The starting design is a 113-residue nanobody modelled against 2-C-methyl-D-erythritol 4-phosphate cytidylyltransferase from an unclassified Paraburkholderia. All three of its CDR loops meet a site made of strands, helices and loops. None of these binders has been made or tested, so structures and binding effects alike are predictions.

Target sequence: MTRRLFALIPCAGTGSRSGSALPKQYRTLAGRALLHYTLAAFDALSEFAQTLVVISPDDPHFDARRFSGLRFAVSRCGGASRQASVLTGLMQLVEFGATDADWVLVHDAAR

Starting binder: DVQLQASGGGSVQAGGSLRLSCVASQNIFDYGITGWYRQVPGSQRERVALISNGYTNPAGSVEGRFTISRDNAKNSIYLQMNNLKPEDSAVYYCRALDSNTYWGQGTQVTVSS

Numbering is sequential along each chain, with no antibody scheme, and residues are the binder's unless marked as the target's. CDR2 lies along target residues 71 to 73, while Ile33, Leu50 and Asn57 gather around target Phe96. Tyr37 hydrogen-bonds to target Glu95, which also forms a salt bridge with the binder's Arg95. Each design is built from, and compared with, the best so far, called the parent.

## Design 1: positions 32 and 54

The edits are asparagine in place of both Gly32, which grazes target Val74, and Gly54, which has no steady contact. This form is predicted to grip the target more tightly and becomes the parent. Asn32 hydrogen-bonds to the target backbone at Arg76, Asn54 does so at target Leu70 and Phe72, and Tyr31 also gains contacts. These bonds probably help, though neither edit is isolated.

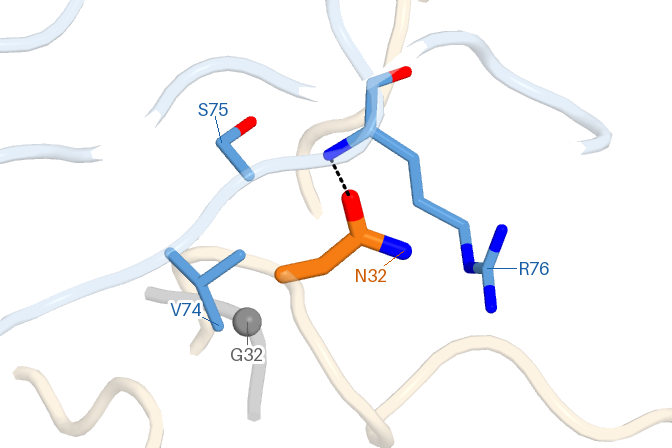
Asparagine (orange) in place of Gly32 (gray), beside target Val74, Ser75 and Arg76 (blue). The close-ups each come from a single predicted structure, whose polar contacts are dashed; some don't hold up in repeat predictions, and the text doesn't count them.

## Design 2: position 52

Phenylalanine goes in place of Ser52, which rests on target Ala73 and hydrogen-bonds to the target backbone at Val74. The predicted binding call is a loss, so the parent stays. No reliable pose emerges; a ring cannot make the hydroxyl's bond and may not fit.

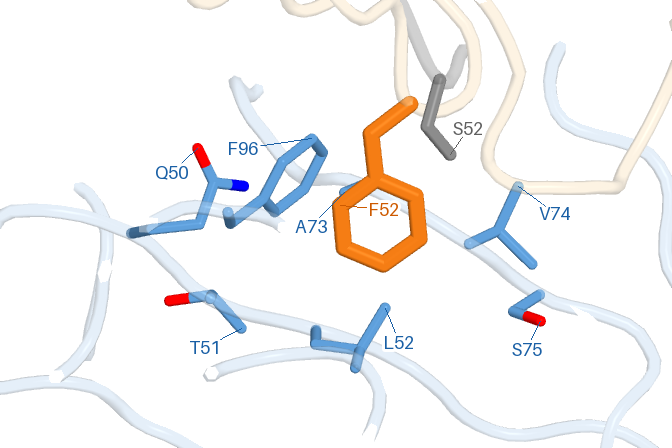
Phenylalanine in place of Ser52, overlaid on the parent's pose near target Ala73 and Val74.

## Design 3: positions 53 and 97

Aspartate goes in place of Asn53, which touches target Phe72 and bonds to its backbone, and threonine in place of Leu97, which lies against target Glu95. Relative to the parent, the pair lowers predicted affinity and is dropped. Asp53 touches target Val74, Thr97 makes little contact, and Asn54, Asn57 and Asp98 lose hydrogen bonds. Aspartate's lack of a side-chain donor or threonine's shorter reach could be responsible.

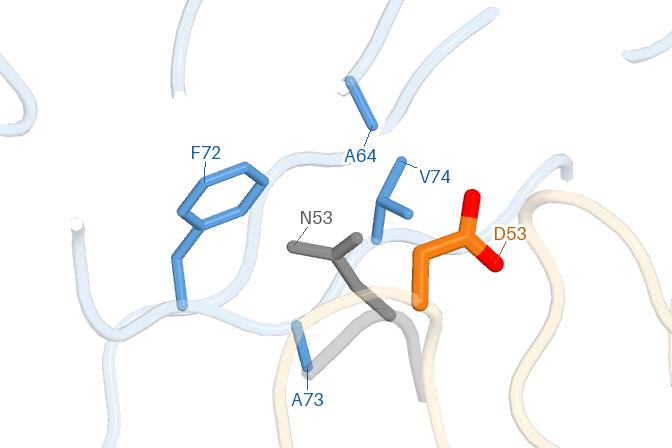
Aspartate in place of Asn53, beside target Phe72 and Val74.

## Design 4: positions 50 and 55

The edits are phenylalanine in place of Leu50, which touches target Glu95 and Phe96, and threonine in place of Tyr55, which touches target Gln50 and Arg71. Computed affinity moves sharply downward, and neither is kept. The pose is uncertain, so contacts cannot explain why.

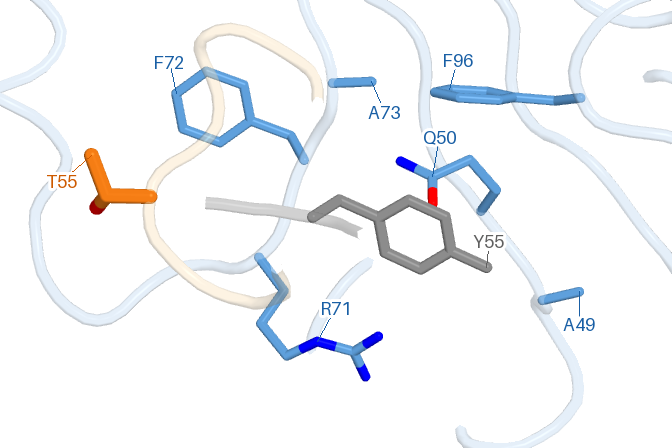
Threonine in place of Tyr55, overlaid on the parent's pose near target Gln50 and Arg71.

## Design 5: positions 33 and 52

Serine goes in place of Ile33, which contacts target Ser75, Gln92 and Phe96, and methionine in place of Ser52, the partner of target Ala73 and Val74. This form is predicted to grip far less tightly and is discarded. Lacking a dependable pose, we can only suspect lost packing at 33 or crowding at 52.

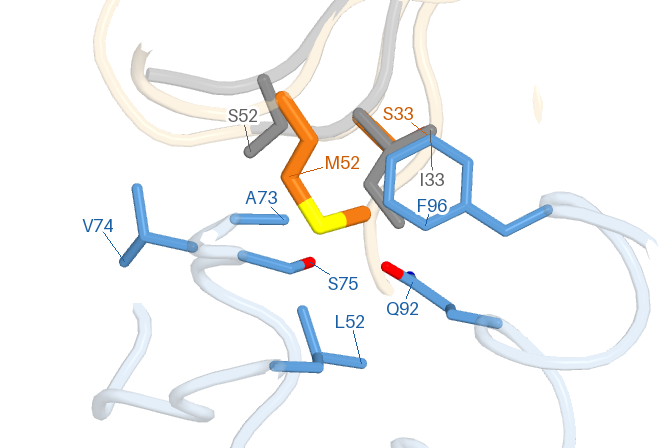
Methionine in place of Ser52 and serine in place of Ile33, overlaid on the parent's pose near target Ala73 and Phe96.

## Design 6: position 31

Aspartate goes in place of Tyr31, which touches target Ile55, Phe62, Ala64, Val74 and Arg76 and hydrogen-bonds to the target backbone at Ala64 and Arg76. The predicted call is a gain, and the edit is carried forward. Asp31 gives up target Ile55 and Ala64, keeps the other contacts and adds a salt bridge with target Arg76. Pairing charges seems to outweigh the ring's broader coverage.

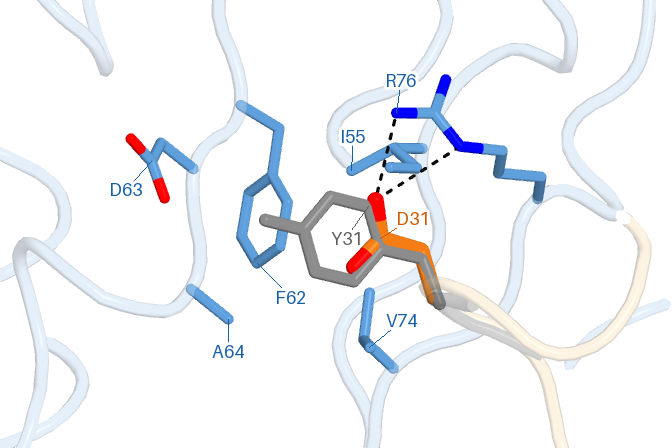
Aspartate in place of Tyr31, beside target Phe62, Val74 and Arg76.

## Design 7: positions 53 and 55

Glutamine goes in place of Asn53, bonded to the target backbone at Phe72, and alanine in place of Tyr55, which leans on target Gln50 and Arg71. Together they greatly raise predicted affinity, giving a new parent. Gln53 loses that bond but touches target Ala64, Phe72 and Val74. Ala55 nestles against target Phe72, Ala73 and Phe96, and the backbone of Thr56 bonds to target Gln50. Longer reach at 53 and less bulk at 55 may seat the loop better.

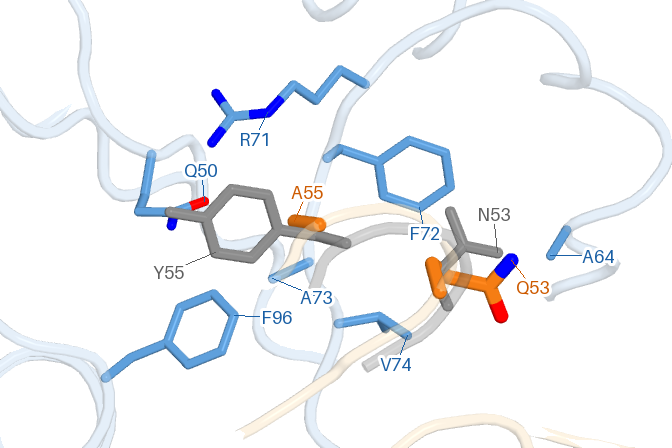
Alanine in place of Tyr55 and glutamine in place of Asn53, beside target Phe72, Ala73 and Val74.

## Design 8: positions 52 and 56

The edits are glycine in place of Ser52, bonded to target Val74, and asparagine in place of Thr56, whose backbone bonds to target Gln50. Modelled affinity falls steeply, so the parent stands. Both new residues merely brush the target. Asn32 and Gln53 gain hydrogen bonds, but Asn54 loses one, and Ile33 and Ala55 lose some packing. The bonds at 52 and 56 may have been steadying the loop.

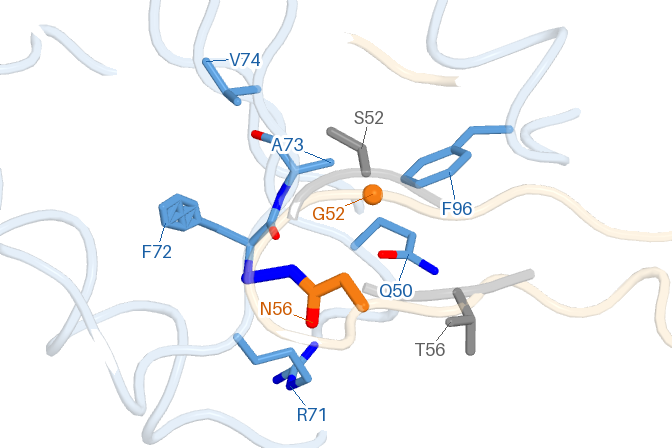
Glycine in place of Ser52 and asparagine in place of Thr56, beside target Gln50, Ala73 and Val74.

## Design 9: positions 54 and 57

Serine goes in place of Asn54, bonded to the target backbone at Leu70 and Phe72, and leucine in place of Asn57, which touches target Phe96 and bonds to its backbone. This form is expected to grip more tightly and becomes the parent. Ser54 keeps the bonds at its position, while Leu57 keeps only the packing. Ser54 and Ala55 now both bond backbone to backbone with target Phe72. This strand-like pairing may help, as may a nonpolar neighbour for target Phe96.

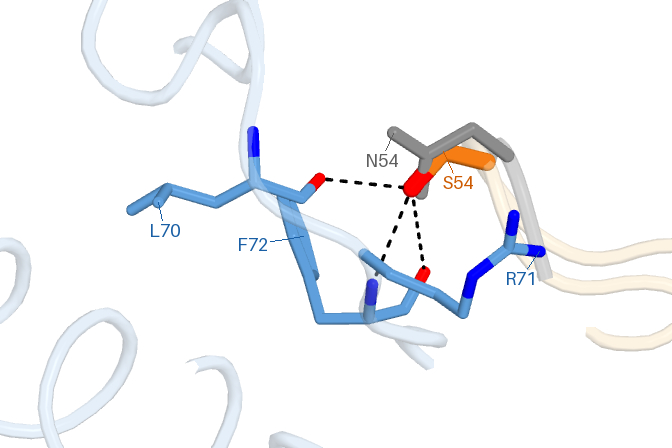
Serine in place of Asn54, beside target Leu70, Arg71 and Phe72.

## Design 10: position 57

Histidine goes in place of Leu57, which rests on target Phe96. The computed call is a large loss, so leucine stays. His57 still touches that ring, and Asn32 and Ser54 gain contacts, but Ser52 and Ala55 lose their bonds to the target backbone. The more polar, rigid side chain may shift CDR2 out of position.

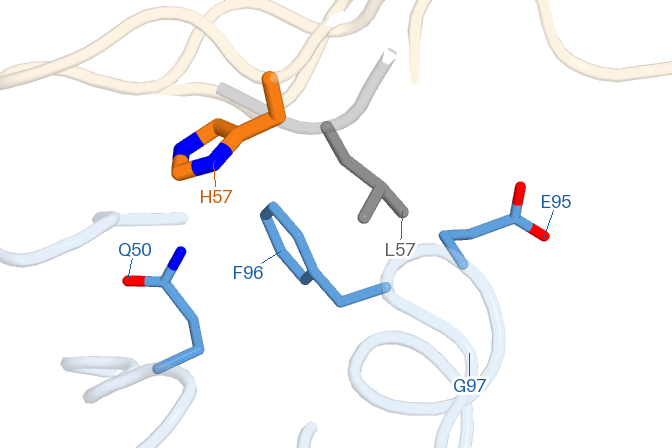
Histidine in place of Leu57, beside target Phe96 and Gly97.

## Design 11: positions 31 and 32

Tryptophan goes in place of both Asp31, salt-bridged to target Arg76, and Asn32, bonded to that arginine's backbone. Against the parent, the edits greatly lower predicted affinity and are dropped. The binder cannot be placed with confidence. Adjacent bulky rings plausibly crowd the site while removing its polar partners.

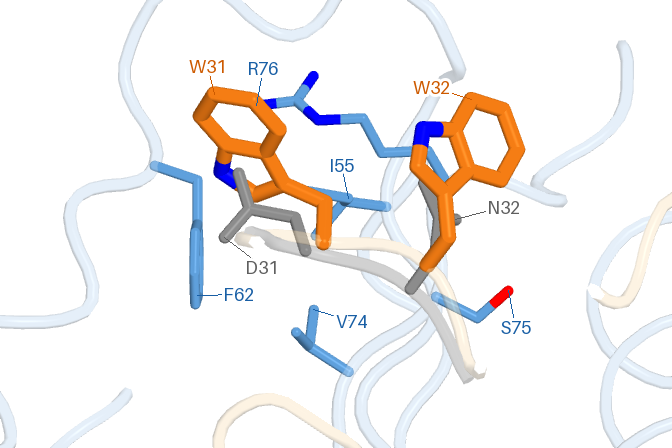
Tryptophan in place of Asp31 and Asn32, overlaid on the parent's pose near target Phe62 and Arg76.

## Design 12: positions 52 and 54

Threonine goes in place of Ser52, bonded to target Val74, and aspartate in place of Ser54, bonded to target Leu70 and Phe72. Expected affinity moves far downward, and both serines stay. Thr52 touches target Ala73 and Phe96 without serine's bond. Asp54 bonds to target Arg71 and Phe72, but the backbone pairing at 54 and 55 disappears. Either branching or charge may upset a close fit.

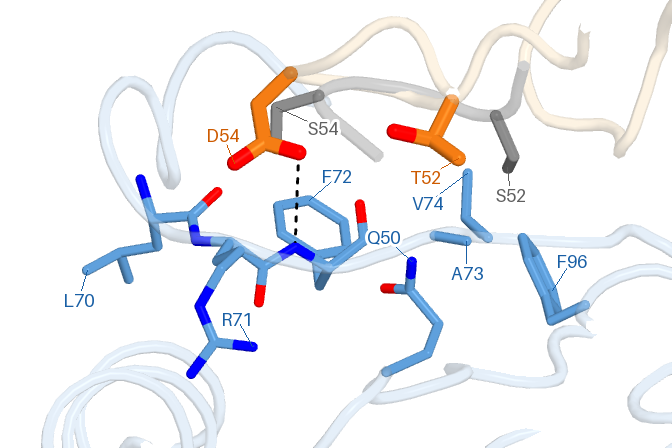
Aspartate in place of Ser54 and threonine in place of Ser52, beside target Arg71, Phe72 and Ala73.

## Design 13: positions 97 and 99

Aspartate goes in place of Leu97, which contacts target Gln92 and Glu95, and lysine in place of Ser99, which skims target Pro57 and residues 76 to 78. This form is predicted to grip much less tightly and is set aside. No trustworthy pose results, but like charges near target Glu95 and Arg76 could be repelled.

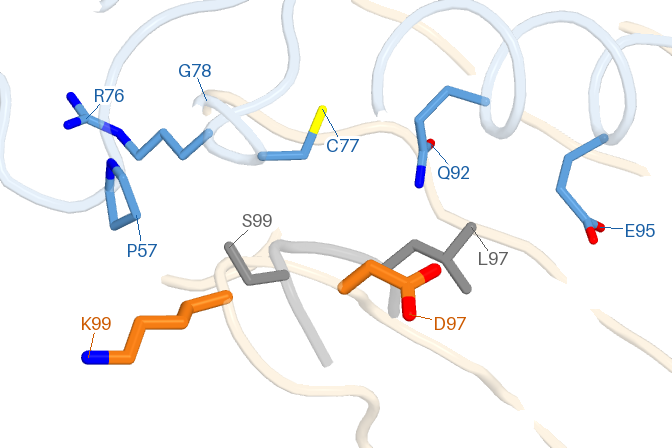
Lysine in place of Ser99 and aspartate in place of Leu97, overlaid on the parent's pose near target Arg76 and Glu95.

## Design 14: positions 52 and 97

The edits are phenylalanine in place of Ser52, which meets target Ala73 and Val74, and threonine in place of Leu97, which meets target Gln92 and Glu95. The predicted call is a heavy loss, leaving the parent unchanged. The pose is unresolved. Phenylalanine alone was unfavorable in design 2, so it probably contributes.

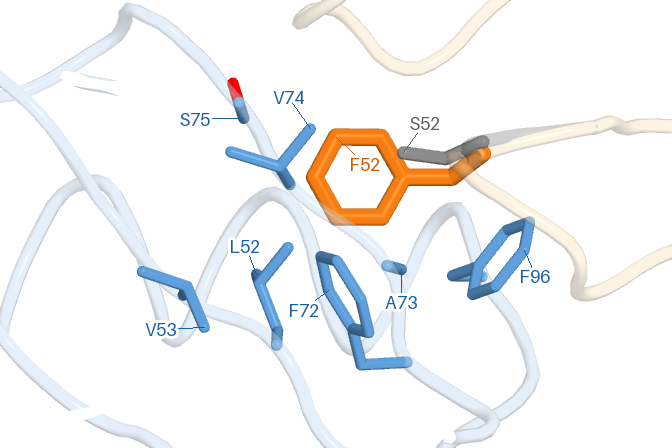
Phenylalanine in place of Ser52, overlaid on the parent's pose near target Ala73, Val74 and Phe96.

## Design 15: positions 53 and 57

Tryptophan goes in place of Gln53, which touches target Ala64, Phe72 and Val74, and tyrosine in place of Leu57, which touches target Phe96. The pair takes modelled affinity far below the parent's and is dropped. Tyr57 retains its contact, but Trp53 meets only target Ala64 and Arg65. Leaving target Phe72 and Val74 may be costly, as may another polar ring at 57.

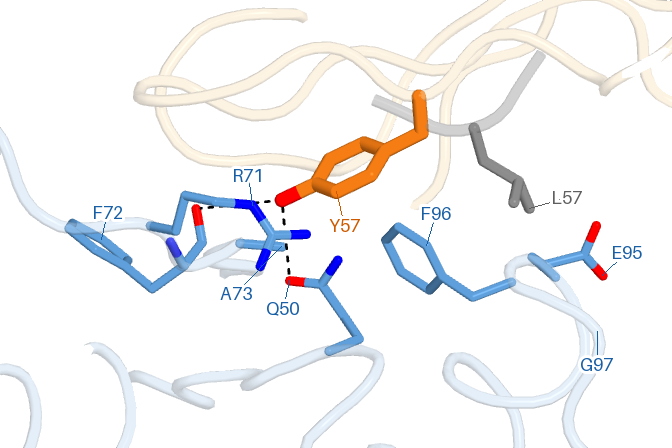
Tyrosine in place of Leu57, beside target Glu95 and Phe96.

## Design 16: positions 50 and 97

Phenylalanine goes in place of Leu50, which lies against target Phe96, and tryptophan in place of Leu97, which lies against target Gln92 and Glu95. Predicted affinity drops sharply, so both leucines stay. Both rings reach target Glu95, and Phe50 also touches target Phe96, but Ala55, Thr56 and Asp98 lose backbone hydrogen bonds. The extra bulk may prop the interface apart.

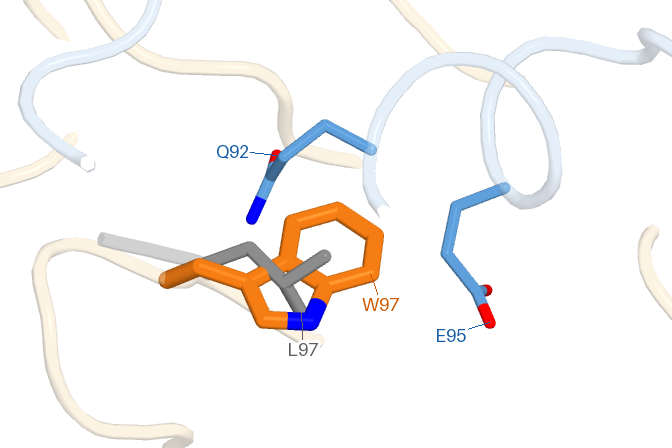
Tryptophan in place of Leu97, beside target Gln92 and Glu95.

## What the predictions favor

Design 9 is the best overall, with a confidently modelled interface and far better predicted binding than the start. It carries Asp31, Asn32, Gln53, Ser54, Ala55 and Leu57.

Final binder: DVQLQASGGGSVQAGGSLRLSCVASQNIFDDNITGWYRQVPGSQRERVALISQSATLPAGSVEGRFTISRDNAKNSIYLQMNNLKPEDSAVYYCRALDSNTYWGQGTQVTVSS

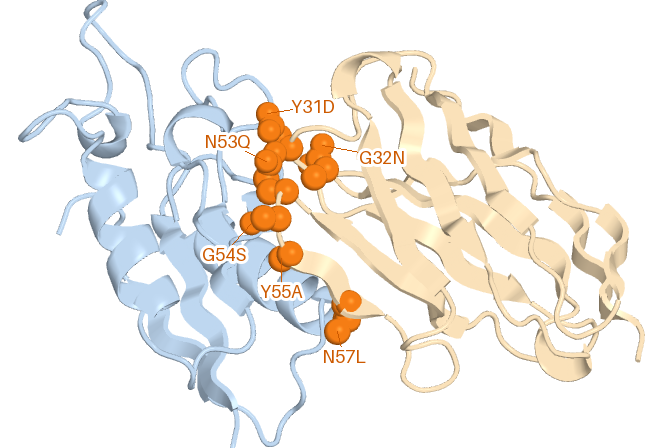
The final complex, with the target pale blue, the binder pale orange and side chains that differ from the start as orange spheres.

Along target residues 70 to 74, the predictions favor a CDR2 that bonds to the backbone: small serines at 52 and 54, glutamine at 53 and alanine at 55, with Thr56 meeting target Gln50. Near target Arg76, they favor a negative charge at 31 and a hydrogen-bonding asparagine at 32. Among the retained edits, only Asp31 shows its benefit in isolation.

Around target Gln92, Glu95 and Phe96, they favor aliphatic side chains at 33, 50, 57 and 97, alongside the never-edited polar partners Tyr37 and Arg95. Largely on the evidence of paired edits, they discourage replacing Ser52, adding rings to this interface, or placing aspartate at 53, 54 or 97.